Nanobody design against Rothia RNA polymerase subunit beta

This site asks a binder to cover greasy side chains while satisfying the charged and polar groups mixed in among them. Leucine, isoleucine and tyrosine lie on its helices beside arginines and aspartates, which are costly to take out of water without a partner. The target is DNA-directed RNA polymerase subunit beta from Rothia, possibly just one domain of it, and the binder is a 119-residue nanobody. The structures and effects described here all come from computation, with no experimental measurement.

Target sequence: MSERERAETAQTQPEQQTQPEAQNQPEVGSQPGGLTPVERRILEVERRRFKHQGSKEKAIIAAGFTPIAYYQRLNVMLDDERVRAAAPQIIDVLRARRDTD

Starting nanobody: QVQLVESGGGLVQAGGSLRLSCGASGTTFSPDLMGWYRQASGKQRELVASISLLGSTKYADSVKGRFTISRDNAKNTVYLQMNSLKPEDTAVYYCKATFLIGGGFLRYWGQGTQVTVSS

Predicted starting complex, target first:
Amino acid sequence: MSERERAETAQTQPEQQTQPEAQNQPEVGSQPGGLTPVERRILEVERRRFKHQGSKEKAIIAAGFTPIAYYQRLNVMLDDERVRAAAPQIIDVLRARRDTD
Amino acid sequence: QVQLVESGGGLVQAGGSLRLSCGASGTTFSPDLMGWYRQASGKQRELVASISLLGSTKYADSVKGRFTISRDNAKNTVYLQMNSLKPEDTAVYYCKATFLIGGGFLRYWGQGTQVTVSS
Repeated sequence: MSERERAETAQTQPEQQTQPEAQNQPEVGSQPGGLTPVERRILEVERRRFKHQGSKEKAIIAAGFTPIAYYQRLNVMLDDERVRAAAPQIIDVLRARRDTD
Repeated sequence: QVQLVESGGGLVQAGGSLRLSCGASGTTFSPDLMGWYRQASGKQRELVASISLLGSTKYADSVKGRFTISRDNAKNTVYLQMNSLKPEDTAVYYCKATFLIGGGFLRYWGQGTQVTVSS
């Protein structure tokens, strides 16, 4: 029996902008447990609450991603223990939602 | 949109083996999680095994040591190797794929494939 999450319809607007681009932070991916700038920007979007999916999509684009690239990167981050160690509340919640029927 | 196609079910004697396959089509994304569930006649559907994109696995206690889940991300295909089969493994086996897109998880199921283990 197929089960599908309902997609939210496109919504009219409200915008929750992320912070300005964080280009002043160097990549720390050479250190264990550090997050790259890309990973930090993704997690900043994930920390926000959005009433409608269209608002999240605008925030994703404003953070510098296509929606496709964003979710592909987040998918890899979900299984990465280094990322989980740095953001356990976000990663553990997303893993639990993924693993639910 | 996304379709899951299962194969590999059938009739097998107790102690035998089967390998199930399930390919996901209609998407450019790899599923975040793929897995197998089974439903015996008159019973609730239960998780058999799941595997994440980077290979983290989970198994039902009743199949640990006998079943192995694996995936080929280039083909968007998940496999279940079932060894040492028992009559209690008789069920319809369903493939499930979960995608993280659009701010949530979308879940798709296959039509199911019958596995029958005779004594």

Numbering is sequential along each chain and follows no antibody scheme. Every replacement is in the binder, and target residues are marked as such. Each mutant is made from, and compared with, the best design up to that point, called the working design.

1. G102N+R107S changes two CDR3 residues. The backbone of G102 hydrogen-bonds to target Q53, and R107 hydrogen-bonds to the backbone of target R97 and T100. The calculation disfavors the pair. The mutant cannot be placed reliably on the target, so its contacts are unknown. Serine may be too short to stand in for arginine, or asparagine may disturb the loop, but the two effects cannot be separated.

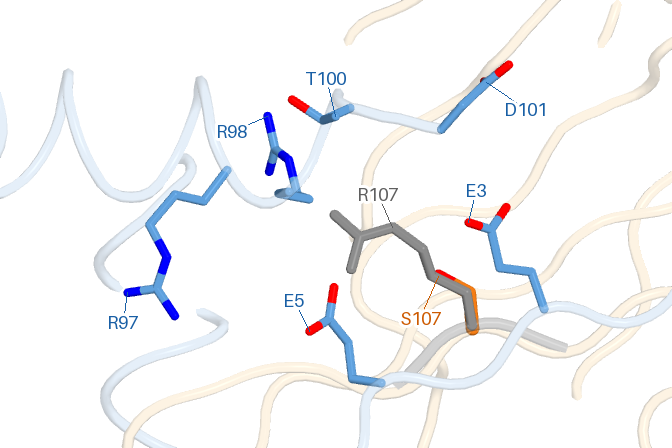
R107S, overlaid on the earlier pose near target R97, R98, T100 and D101, with the old side chain in gray, the new one in orange and target residues in blue. Dashes in these pictures mark polar contacts in a single prediction; some don't hold up in repeat predictions, and the text doesn't count them.

2. F105W enlarges a CDR3 ring that rests against target L78, R97 and R98. Predicted binding is weaker, and no dependable pose emerges. A leucine and the hydrocarbon stems of arginines make a good nonpolar seat for a phenyl ring, and the broader indole probably does not fit it.

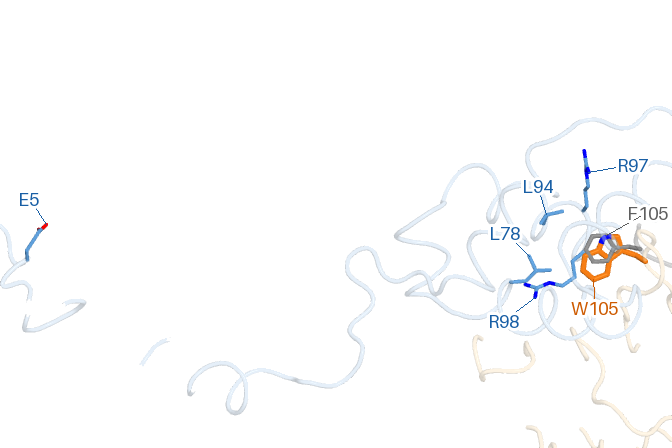
F105W with target L78, L94, R97 and R98.

3. L33Y+G103W puts aromatic rings in CDR1 and CDR3. L33 lies against target R98, while G103 makes a backbone hydrogen bond to target Y71. This mutant is expected to be a weaker binder. Its placement is again uncertain. Crowding is plausible with so much added bulk, though it cannot be pinned on either ring.

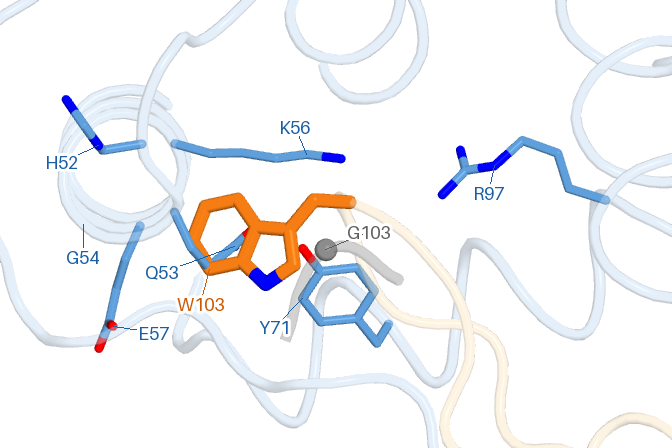
G103W, overlaid on the earlier pose near target Q53, K56, Y71 and R97.

4. D32S removes a CDR1 carboxylate that touches target N75 and R98 and forms a salt bridge with the arginine. Predicted binding is much stronger, and the mutant becomes the working design. S32 hydrogen-bonds to target N75 and stays in contact with target R98. The salt bridge may not have repaid the cost of partly burying a charge, whereas a small neutral hydroxyl can find a partner at a lower price.

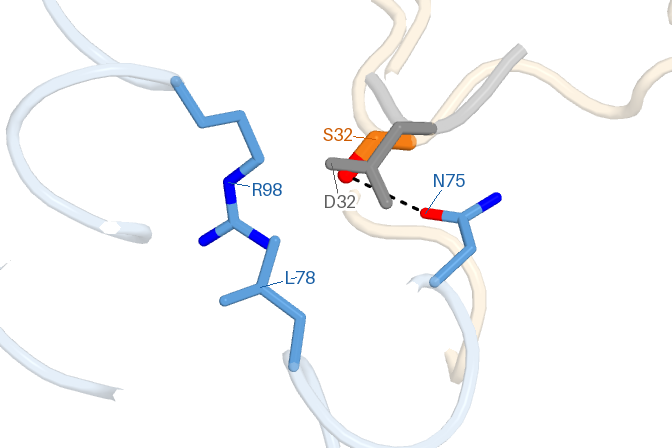
D32S with target N75, L78 and R98.

5. L53S shortens a CDR2 leucine that sits against target N75 and V76 and hydrogen-bonds through its backbone to target D79. The calculation disfavors the replacement, so the leucine stays. S53 hydrogen-bonds to target N75, and binder L54 takes up contact with target V76. However, neither 53 nor 54 keeps its backbone bond to target D79, and binder S30 loses its bond to target N75. These losses probably outweigh the new contacts.

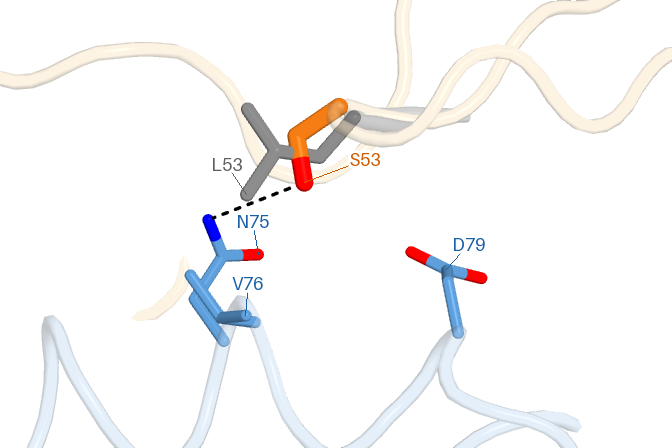
L53S with target N75, V76 and D79.

6. P31I+I101F alters CDR1 and CDR3 together. P31 only grazes target N75, and I101 has similarly little contact with target Y71. The mutant is expected to be a stronger binder, and both replacements enter the working design. F101 lies against target I68 and Y71, while I31 has no consistent partner. Binder L100 gains a backbone hydrogen bond to target N75 as S30 and S32 lose theirs, and S32 now bonds to target R98. The ring's coverage of a hydrophobic patch is an attractive explanation, but removing the proline could also matter.

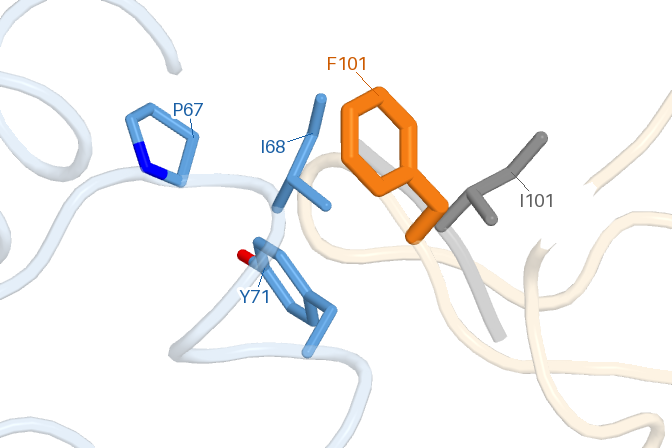
I101F with target P67, I68 and Y71.

7. F105Y adds a hydroxyl to the CDR3 ring, which is now surrounded by target L78, L94, R97 and R98. Predicted binding is weaker. Y105 keeps all those neighbors and adds a hydrogen bond to the backbone of target L94. That bond may not compensate for burying a polar group. Together with F105W, this suggests a pocket with little room for anything larger or more polar than phenylalanine.

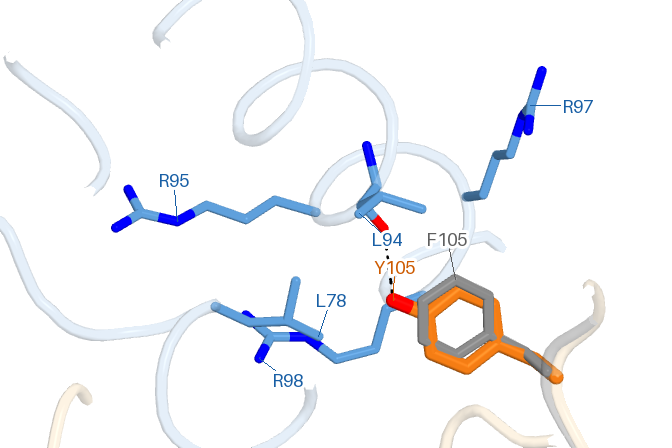
F105Y with target L78, L94, R95, R97 and R98.

8. F101M puts a flexible chain in place of the CDR3 ring that spans target I68 and Y71. This replacement is disfavored by the calculation. M101 still reaches target Y71 but loses I68. Hydrophobic character alone seems insufficient, probably because a broad, flat side chain is needed to cover both.

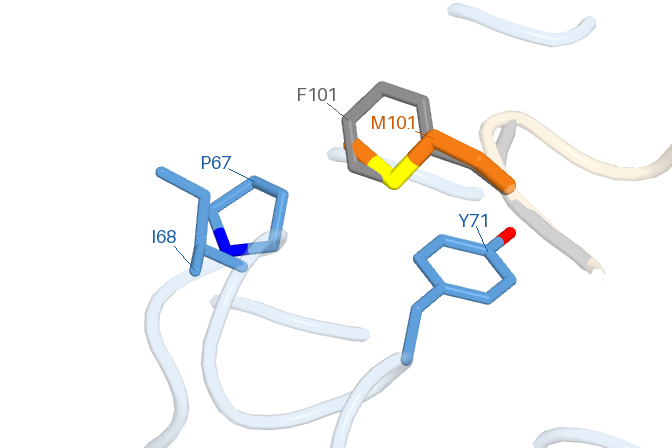
F101M with target P67, I68 and Y71.

9. F101V exchanges the same ring, with its contacts to target I68 and Y71, for a short branched side chain. The result is expected to be a much weaker binder. V101 only brushes target E5 and Y71. Binder S30 and S32 recover their bonds to target N75, while the bonds from L100 to target N75 and from S32 to target R98 disappear. The order of phenylalanine, methionine and valine follows how much of the patch each covers, which supports a real role for F101.

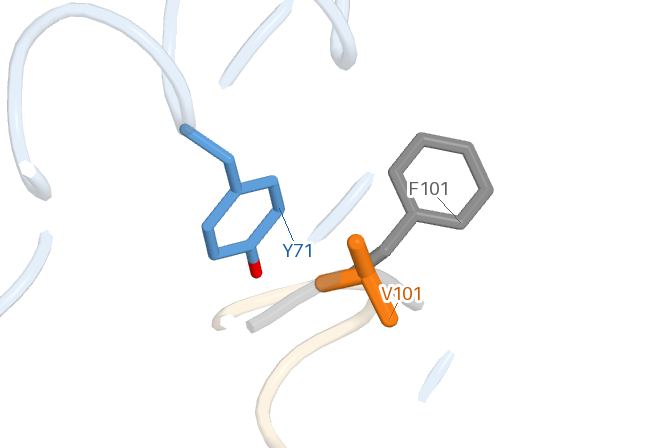
F101V with target Y71, the earlier binder being overlaid on the new pose.

10. G55S adds a small side chain in CDR2, where the glycine has only marginal contact with target D79. Predicted binding is essentially unchanged, and the working design keeps G55. The serine comes no more firmly into contact, so this position probably lies too far out to matter much.

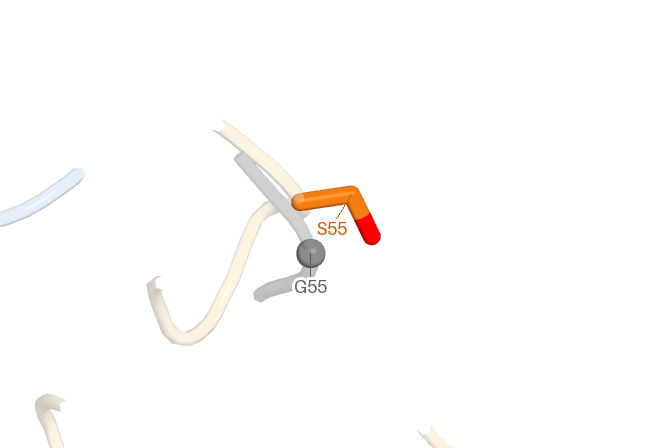
G55S, with no target residue near enough to be drawn.

11. S56N changes the next CDR2 residue, which has no lasting contact with the target. The calculation rates the mutant about level with the working design, and it is not adopted. N56 does form a hydrogen bond to target D79. At an exposed edge, such a bond may simply replace one to water.

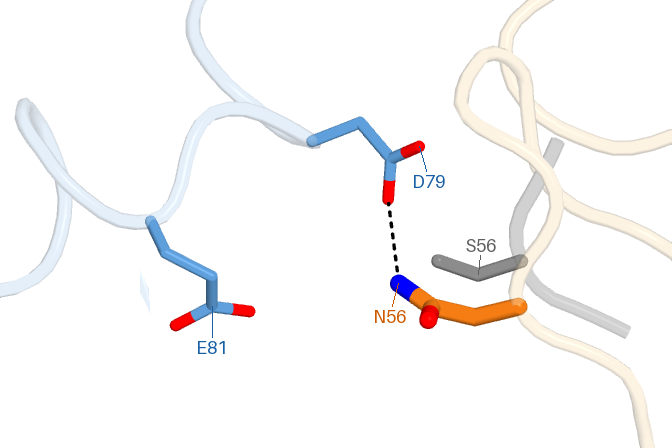
S56N with target D79 and E81.

12. F29V trims a CDR1 ring that leans on target I68 and Q72. Predicted binding is weaker. V29 has no regular contact with the target, and the hydrogen bonds from binder S32 to target R98 and from binder S52 and L54 to target D79 are lost. Some new packing appears elsewhere, including L54 against target D80. The ring may help seat the neighboring loops in this design, as well as covering target surface.

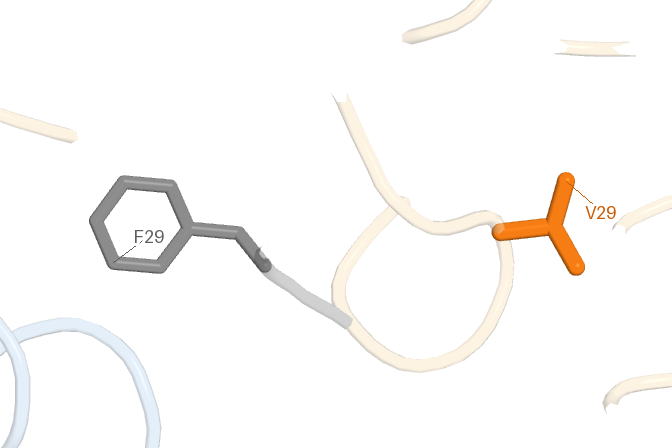
F29V, with the earlier binder overlaid on the new pose and no target residue near enough to be drawn.

13. G103N adds an amide to the CDR3 glycine whose backbone bonds to target Y71. The mutant is expected to bind about as well as the working design, which retains G103. N103 touches target Q53 and makes a backbone hydrogen bond to target R97, while binder G102 takes over the bond to target Y71. The loop appears able to accommodate a modest side chain by redistributing its backbone bonds.

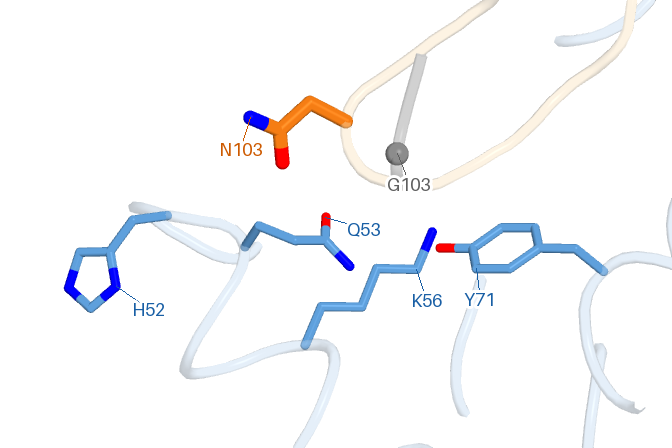
G103N with target H52, Q53, K56 and Y71.

14. L53S repeats mutant 5 in a design that now carries P31I+I101F, where the leucine touches only target V76. Here the replacement is favored by the calculation and joins the working design. S53 hydrogen-bonds to target D79 through both its backbone and its hydroxyl. Binder I31 settles against target Q72 and N75, while F29 leaves the interface and S32 loses its bond to target R98. The reversal probably reflects the changed surroundings: the leucine has less to give up, and the serine now engages the carboxylate, which it did not do before.

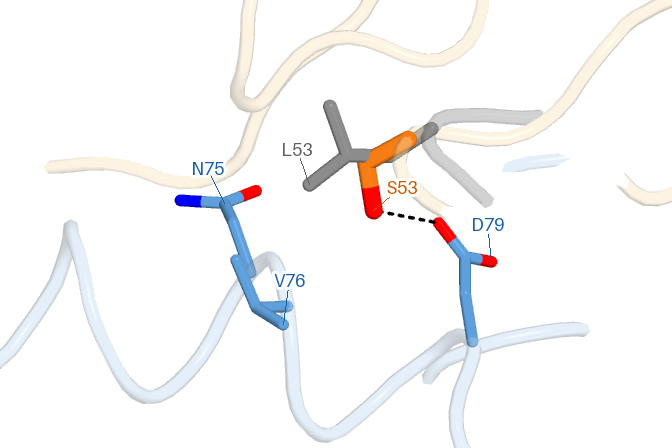
L53S with target N75, V76 and D79.

15. L100Y enlarges a CDR3 residue that nestles against target Y71 and L74, its backbone bonded to target N75. Predicted binding hardly changes, and the leucine is kept. Y100 preserves these interactions and also reaches target L94. There seems to be room for a ring, though its extra contact may be offset by the cost of accommodating it.

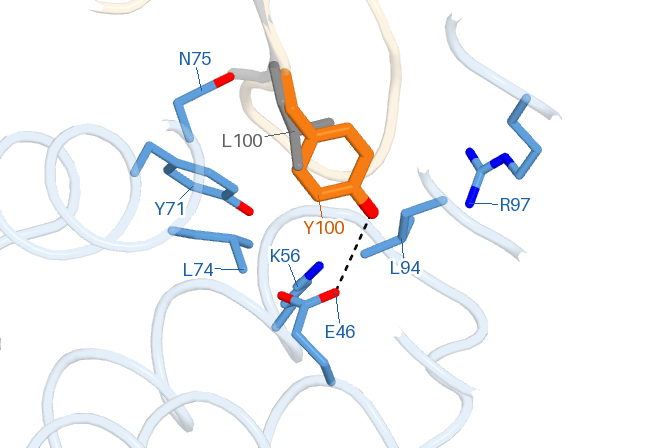
L100Y with target Y71, L74, N75 and L94.

16. L54W places a large ring in CDR2, where the leucine lies across target V76, D79 and D80. The mutant is expected to be a weaker binder. W54 touches the same residues, so the contacts do not explain the difference. One possibility is that the indole screens the aspartates from water without finding more nonpolar surface.

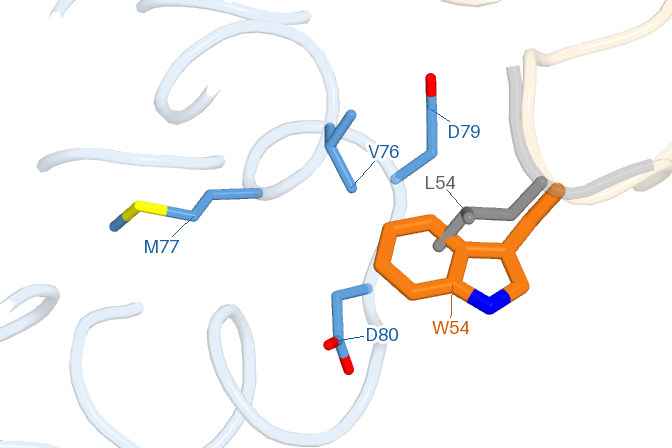
L54W with target V76, M77, D79 and D80.

17. G104V adds a branched side chain to a CDR3 glycine that just skims target R97. Predicted binding is stronger, and the mutant becomes the working design. V104 has equally little contact with target R97, so direct packing does not account for the gain. Valine may restrict the glycine-rich loop to shapes that suit the site.

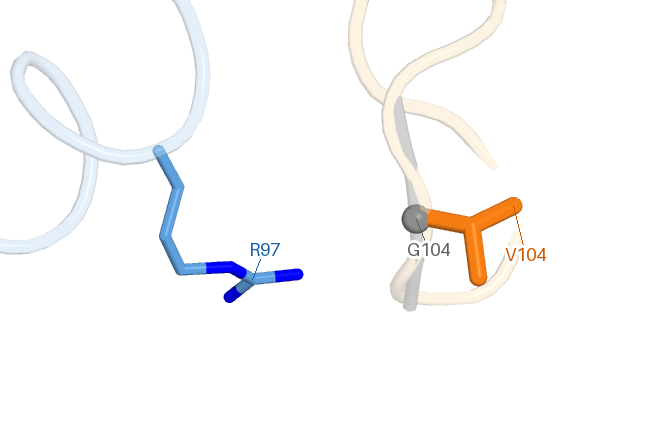
G104V with target R97.

18. L54F+T98N combines replacements in CDR2 and CDR3. L54 covers target V76, D79 and D80, and T98 rests against target R98. The calculation strongly disfavors the pair. Both new residues keep the same neighbors, but the binder shifts on the target. Binder S53 loses its bonds to target D79, and R107 loses its bond to the backbone of target T100. Those losses are a likely cause. A poorly suited ring at 54 would agree with L54W, but T98N could contribute as much or more.

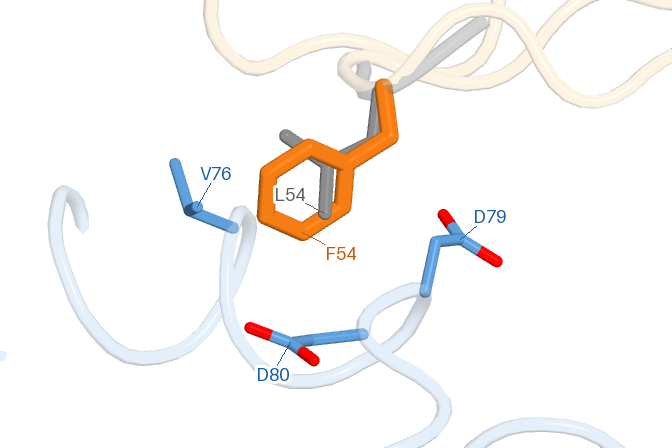
L54F with target V76, D79 and D80, the earlier binder being overlaid on the new pose.

The best design overall is mutant 17, which carries P31I+D32S+L53S+I101F+G104V. Its interface is modelled with confidence, and its predicted binding is much stronger than that of the starting nanobody.

Final nanobody: QVQLVESGGGLVQAGGSLRLSCGASGTTFSISLMGWYRQASGKQRELVASISSLGSTKYADSVKGRFTISRDNAKNTVYLQMNSLKPEDTAVYYCKATFLFGGVFLRYWGQGTQVTVSS

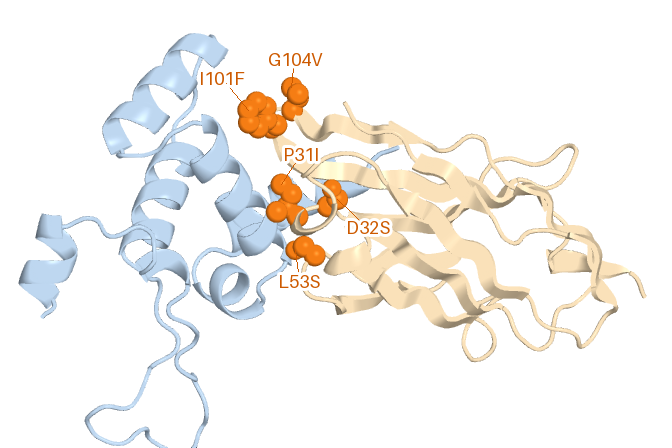
The final complex, with the target in pale blue, the binder in pale orange and the side chains that differ from the start as orange spheres.

The predictions favor a binder whose CDR3 carries most of the nonpolar contact. Position 101 does best with phenylalanine, spread over target P67, I68 and Y71. Position 105 also prefers phenylalanine, enclosed by target L78, L94, R97 and R98, and either leucine or tyrosine serves at 100 beside target Y71 and L74. Valine is favored over glycine at 104, possibly for loop shape.

Around this core, the calculations favor serine over aspartate at 32, leucine at 54, and serine at 53 provided it can engage target D79. The final model also has hydrogen bonds from the backbone of binder G102 and G103 to target Q53, Y71 and R97, and from binder R107 to the backbone of target R97, R98 and T100. Salt bridges join binder K58 to target D99 and binder K96 to target D101, although neither lysine is tested.

The predictions argue against methionine or valine at 101, larger or more polar rings at 105, and bulky aromatics at 54. Shrinking F29 is also disfavored while that ring still touches the target. An added hydrogen bond or salt bridge is no guarantee of stronger predicted binding here, and a replacement rejected in one design can be favored once the rest of the interface has changed.